Biochemist: The starting design is a nanobody against a DUF779 domain-containing protein from an unclassified Campylobacter.

Target: MLKASKNALDLIEKLKALYPNFIIYVSGGCCDGSALMVYDDFKLGENDYKLGEIENIGIFVHIKHYKAYLEGKNLELDATRGRGSEFSLDYELNEHFLLHSELCEI

Starting nanobody: QVQLVESGGGLVQSGDSLRLSCTASGRIGSNYELGWYRQAPGKRRELVADILSDGNLLYADSVKGRFTISRDNTKDTVYLQMNSLKPEDTAVYYCNAYDTRGPTDYWGKGTQVTVSS

Structure prediction before any mutation:
């Protein structure tokens, strides 16, 4: 089950004001230095698994990373101050997304 | 760019074994995950086995205990040992390299495995 914190909802709202369409992609392994990337030009493929939607924004991950790290867990989309990746649209806002899970938080 | 070349496919009988090999060319870093997928006629391509970047091995439930993935760390070569083959294992087997930083999948051309009953 995927939930969102108030911080994440606020960041989504800021991004909607700047970009008409975007997705959030969990890049890399979840507990291995993963980054949540905001893209407006990402082409979803056969291996991209949809974790859910928050405020009509799709959150995706590679199917093998879902199965290895996320399947069967309670997930929370969060956000915090500070820049993530320079290739993510949220970089310019000096905020970035985080994904919390019952195993990755340990 | 990564190029992937599979070998080892063929026609075998139920119960037989085959070993697939895939050699990656190009610049393969530690952020790449190597593995195998397969596609049977009329079905979507499905994960068979993968070596994740943290070293964990991932297998489809349908092949656990029968298939083994391994990697030669001095070469950019991944192997799939397929034992106790069944007709339902018949498929084109694709080597995959996944660049976790992209994120990007790279695919080989595939090798046919046919298991007759």
């Amino acid at each position: 089950m995927l939930k969102a914190s108030k911080n994440a909802l606020d960041l989504i709202e800021k991004l909607k004001a700047l970009y008409p369409n975007f997705i959030i992609y969990v890049s890399g392994g979840c507990c291995d230095g993963s980054a949540l990337m905001v893209y407006d030009d990402f082409k979803l493929g056969e291996n991209d698994y949809k974790l859910g939607e928050i405020e009509n924004i799709g959150i995706f991950v590679h199917i093998k990373h879902y199965k290895a790290y996320l399947e069967g867990k309670n997930l929370e989309l969060d956000a915090t101050r500070g820049r993530g990746s320079e290739f993510s649209l949220d970089y310019e806002l000096n905020e970035h997304f985080l994904l919390h899970s019952e195993l990755c938080e340990i | 760019q990564v190029q992937l070349v599979e070998s080892g496919g063929g026609l075998v009988q139920s119960g037989d074994s085959l070993r697939l090999s895939c050699t990656a060319s190009g610049r393969i870093g530690s952020n790449y995950e190597l593995g195998w997928y397969r596609q049977a006629p009329g079905k979507r391509r499905e994960l068979v086995a993968d070596i994740l970047s943290d070293g964990n091995l991932l297998y489809a439930d349908s092949v656990k205990g029968r298939f083994t993935i391994s990697r030669d760390n001095t070469k950019d070569t991944v192997y799939l040992q397929m034992n106790s083959l069944k007709p339902e294992d018949t498929a084109v087997y694709y080597c995959n390299a996944y660049d976790t930083r992209g994120p990007t999948d790279y695919w080989g051309k595939g090798t046919q495995v046919t298991v007759s009953s």

Numbering is sequential along each chain. How does the nanobody sit?

Structural biologist: Every structure and outcome here is a computational prediction, with no assay behind it. The nanobody's CDR1 and CDR2 face a target helix carrying K64, H65 and Y69. CDR3 reaches across to the target's strand residues Y25 and H62 and neighbouring loops.

Biochemist: The first mutant combines S53→N in CDR2 with N96→Y in CDR3. What happens?

Structural biologist: S53 has no lasting contact, and N96 only grazes target K64. The pair is predicted to be damaging. No reliable binding arrangement emerges, and neither swap can be blamed individually.

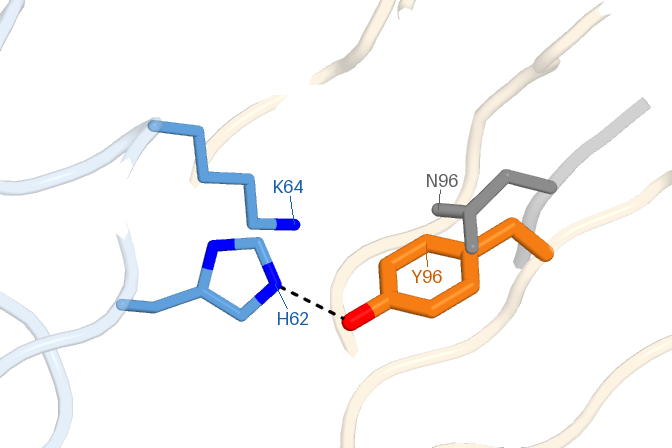
N96→Y beside target H62 and K64, with the old side chain gray, the new one orange and target residues blue. Only one of the repeated predictions is pictured each time, with dashes for its possible hydrogen bonds; the text follows the consensus of the predictions, so the two can differ.

Biochemist: What about D105→L in CDR3?

Structural biologist: D105 hydrogen-bonds to target N47 and H62. Replacing it is predicted to be damaging, leaving the placement uncertain. Leucine's side chain cannot form those bonds, which may be why.

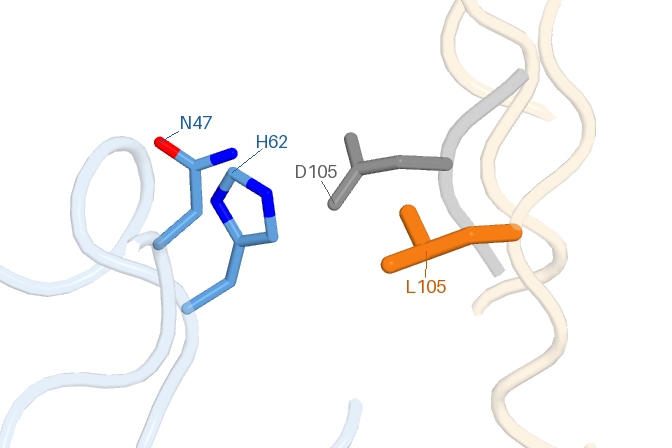
D105→L with target N47 and H62.

Biochemist: And S53→L with L58→M, both in CDR2?

Structural biologist: S53 is free of steady contacts, while L58 rests against target K64. This mutant is predicted to be advantageous and becomes the incumbent. L53 finds no steady partner, but M58 reaches target K64, K67 and A68, and binder P103 gains target Y39. Flexible methionine may follow the helix better, though the credit belongs to the pair.

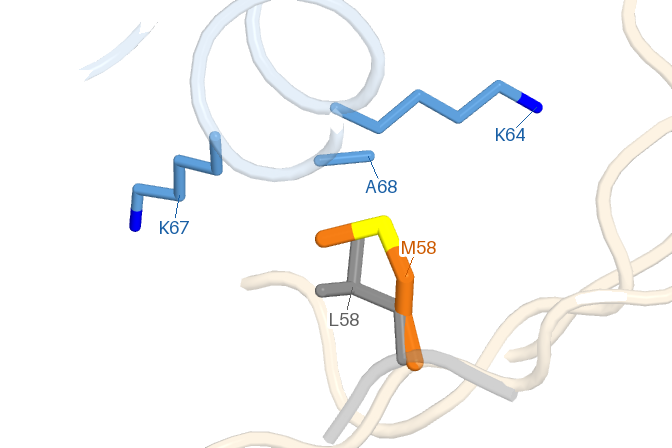
L58→M with target K64, K67 and A68.

Biochemist: How does L52→W fare?

Structural biologist: This CDR2 leucine lies against target K64 and Y69. Tryptophan is predicted to be severely damaging, with no convincing fit. Its large, rigid ring probably crowds the helix.

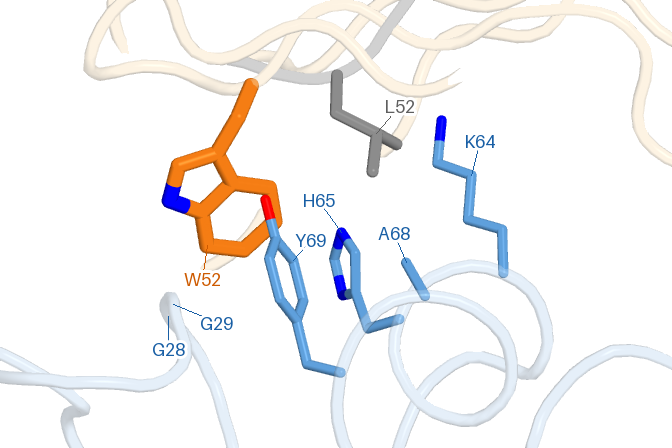
L52→W with target residues including K64, H65, A68 and Y69.

Biochemist: What does E33→Y do in CDR1?

Structural biologist: E33 nestles against target K64 and H65, with a salt bridge to the lysine and a hydrogen bond to the histidine. The swap is predicted to be very damaging, and the complex becomes poorly defined. Tyrosine removes the negative charge and adds bulk, and either could matter.

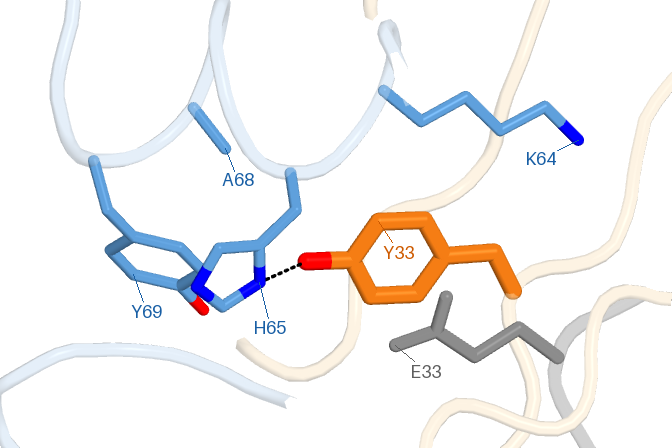
E33→Y with target K64, H65, A68 and Y69.

Biochemist: And D50→L in CDR2?

Structural biologist: D50 also touches target K64 and forms a salt bridge with it. Leucine is predicted to be highly damaging. The nanobody finds no dependable position, plausibly because the lysine loses a partner for its charge.

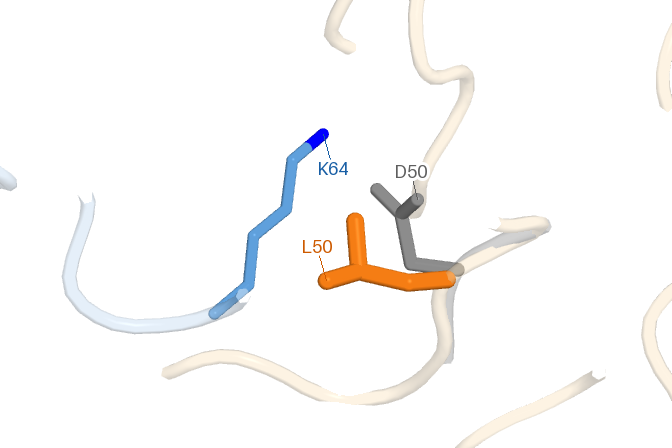
D50→L with target K64, the mutant overlaid on the earlier design's pose.

Biochemist: What about G102→H in CDR3?

Structural biologist: G102 just brushes target Y39. Histidine is predicted to be advantageous and is carried forward. It makes only glancing contact with target F87, so the contacts leave the gain largely unexplained.

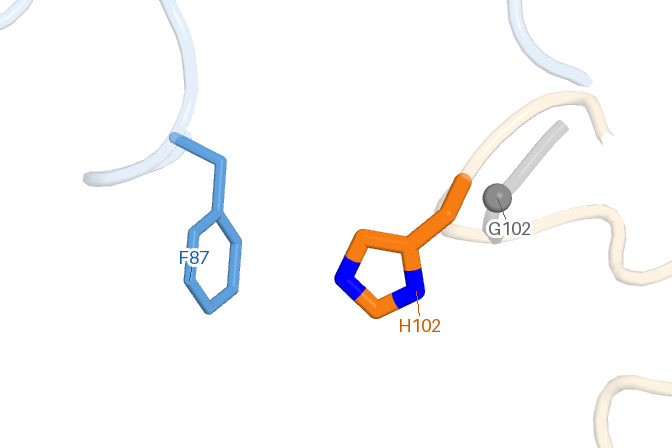
G102→H with target F87.

Biochemist: How about N56→I in CDR2?

Structural biologist: N56 skims target A68 and Y69. This swap is predicted to be advantageous, so it joins the incumbent. I56 settles against Y69, whose aromatic ring likely suits a hydrocarbon neighbour better than an amide.

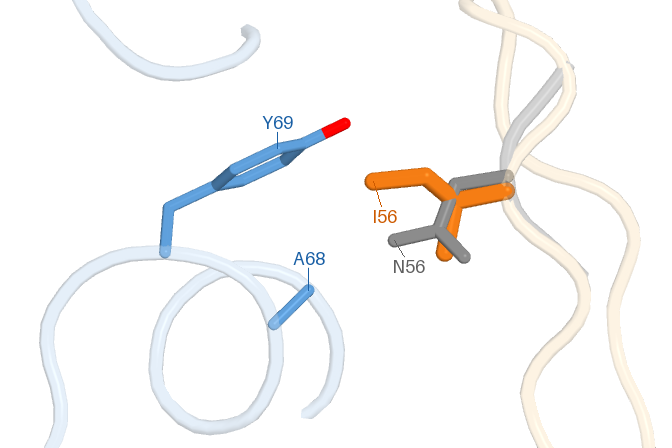
N56→I with target A68 and Y69.

Biochemist: What happens with Y98→W and T104→R in CDR3?

Structural biologist: Y98 lies against target H62, K64 and H65, while T104 has no steady partner. Together the swaps are predicted to be advantageous, and both stay. W98 keeps those contacts, adds target Y25 and hydrogen-bonds to the backbone of target S27. R104 remains unengaged. The larger ring may bridge helix and strand, although its effect isn't isolated.

Elsewhere, binder Y37 hydrogen-bonds to target H62 and L53 meets target D32, whose negative charge now lies near binder E33. Binder E33 and M58 lose close packing with K64, as does P103 with target F42.

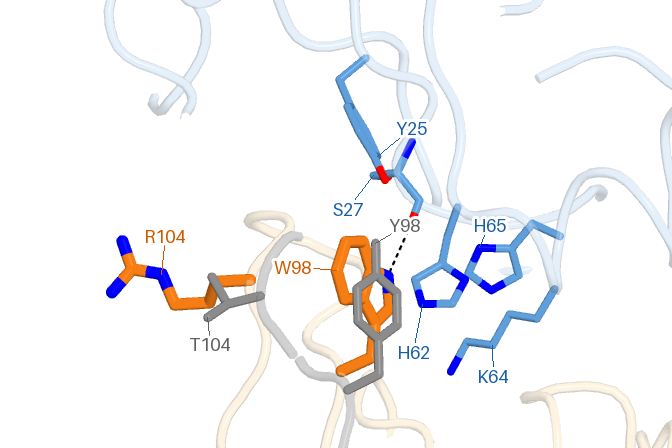
Y98→W and T104→R with target Y25, S27, H62, K64 and H65.

Biochemist: What does D50→T do?

Structural biologist: D50 still holds its salt bridge to target K64. Threonine is predicted to be strongly damaging. It hardly reaches the lysine, and binder Y37 loses its bond to target H62. A small polar group apparently cannot substitute for the charge.

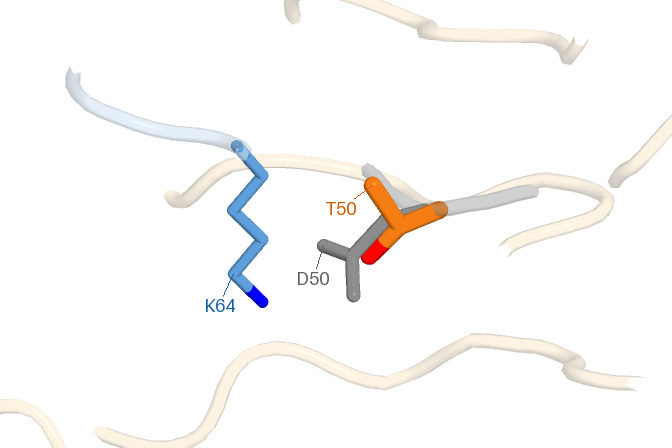
D50→T with target K64.

Biochemist: And D50→N with L52→R?

Structural biologist: D50 pairs with target K64, and L52 now lies against target K64, H65 and Y69. The combination is predicted to be severely damaging, with no trustworthy arrangement. Removing an acid and adding a positive charge beside the lysine could both hurt.

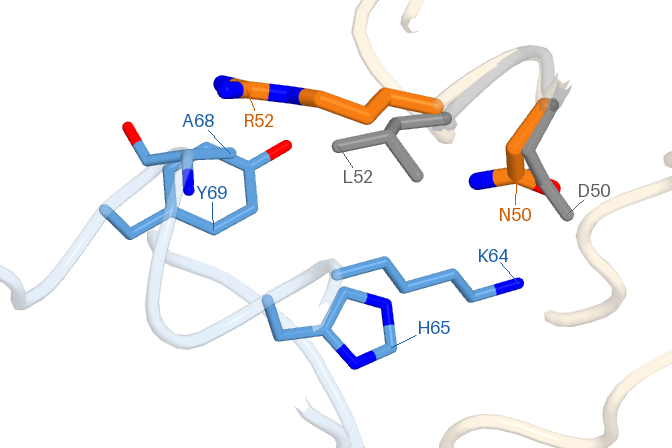
D50→N and L52→R with target K64, H65, A68 and Y69, overlaid on the earlier design's pose.

Biochemist: How does D50→L behave in the current incumbent?

Structural biologist: It again replaces the aspartate bridging to target K64, and is predicted to be very damaging. This time leucine does rest against the lysine, and binder R44 gains a salt bridge to target E46, while Y37 and L53 lose their target partners. Touching K64 seems insufficient without the charge.

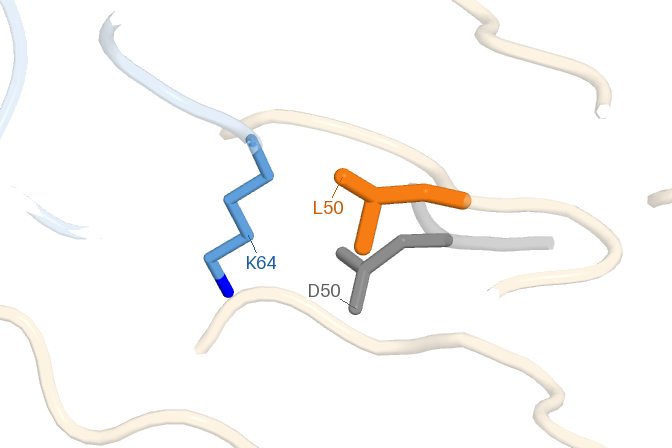
D50→L with target K64.

Biochemist: What about I56→L with R101→Y?

Structural biologist: I56 leans on target Y69, and R101 in CDR3 lightly brushes target M37, S85 and F87. The mutant is predicted to be tolerated, with essentially no change, so the incumbent stays. L56 only grazes target A68 and Y69, while Y101 lies against F87 and binder M58 regains K64. Gains and losses may cancel.

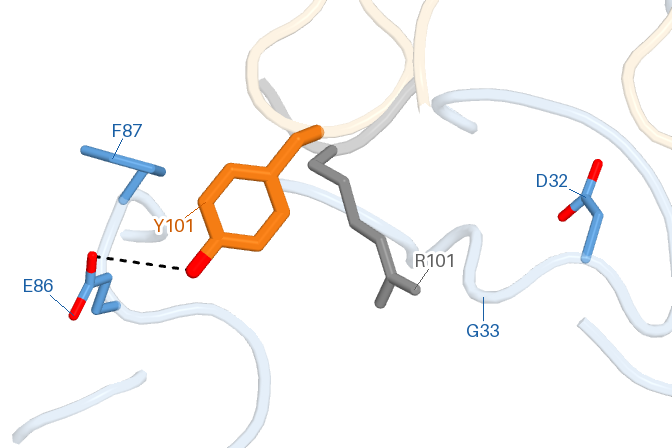
R101→Y with target D32, G33, E86 and F87.

Biochemist: And L52→S with L53→N?

Structural biologist: L52 covers target K64, H65 and Y69, and L53 touches target D32. These swaps are predicted to be highly damaging, and no clear binding mode remains. Lost hydrophobic contact is a likely cause, but their shares can't be separated.

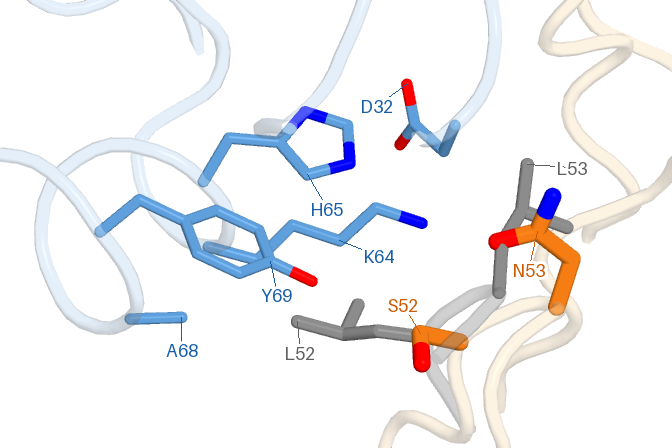
L52→S and L53→N with target D32, K64, H65, A68 and Y69, overlaid on the earlier design's pose.

Biochemist: How do W98→Y and H102→R fare?

Structural biologist: W98 spans target Y25, S27, H62, K64 and H65. H102 by now sits against target Y39 and F87, hydrogen-bonding to Y39. Changing both is predicted to be strongly damaging. Y98 gives up Y25 and the S27 bond, and R102 keeps only F87. Weaker contact with the target's strands may explain it, through either swap.

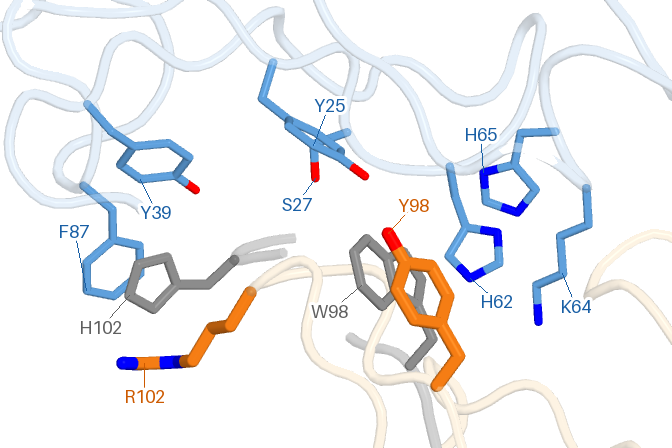
W98→Y and H102→R with target residues including Y25, S27, Y39 and F87.

Biochemist: What about H102→T with R104→E?

Structural biologist: H102 engages target Y39 and F87, whereas R104 has no lasting contact. The pair is predicted to be very damaging. T102 scarcely meets Y39, and E104 finds no partner. Losing histidine's ring and hydrogen bond is a plausible cause, though the charge reversal could contribute.

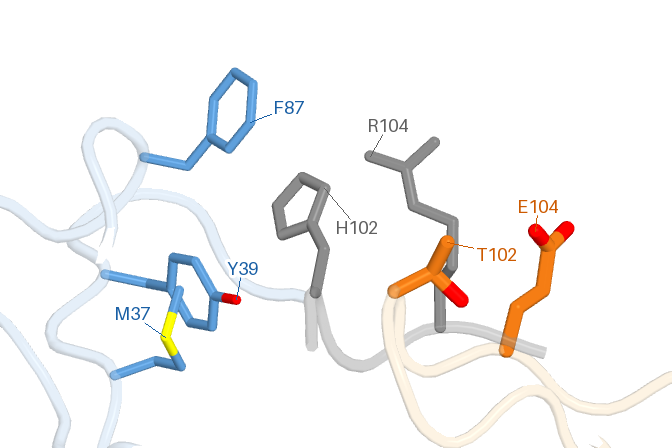
H102→T and R104→E with target M37, Y39 and F87.

Biochemist: Which design comes out best overall?

Structural biologist: The incumbent carrying S53→L, N56→I, L58→M, Y98→W, G102→H and T104→R. It is predicted to be far better than the start, with a confidently modelled interface.

Final nanobody: QVQLVESGGGLVQSGDSLRLSCTASGRIGSNYELGWYRQAPGKRRELVADILLDGILMYADSVKGRFTISRDNTKDTVYLQMNSLKPEDTAVYYCNAWDTRHPRDYWGKGTQVTVSS

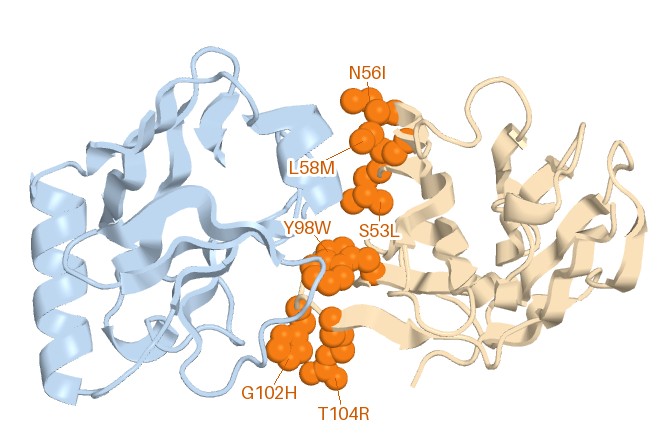
The final complex, with the target pale blue, the nanobody pale orange and changed side chains as orange spheres.

Biochemist: So what does this target want from a binder?

Structural biologist: The predictions favor acids at binder positions 33 and 50, pairing with target K64. Along the same helix they favor hydrophobic side chains: leucine at 52, isoleucine at 56 against target Y69 and, less certainly, methionine at 58 against target A68.

In CDR3 they favor histidine at 102 beside target Y39 and F87, and probably tryptophan at 98 between target Y25 and H65, though it was only changed alongside other swaps. Binder T100 and P103 add contact around target S27, and aspartate is preferred to leucine at 105.

They argue against neutralizing either acid at K64, against tryptophan at 52 and, from paired swaps only, against polar or positive residues at 52 or giving up the histidine at 102.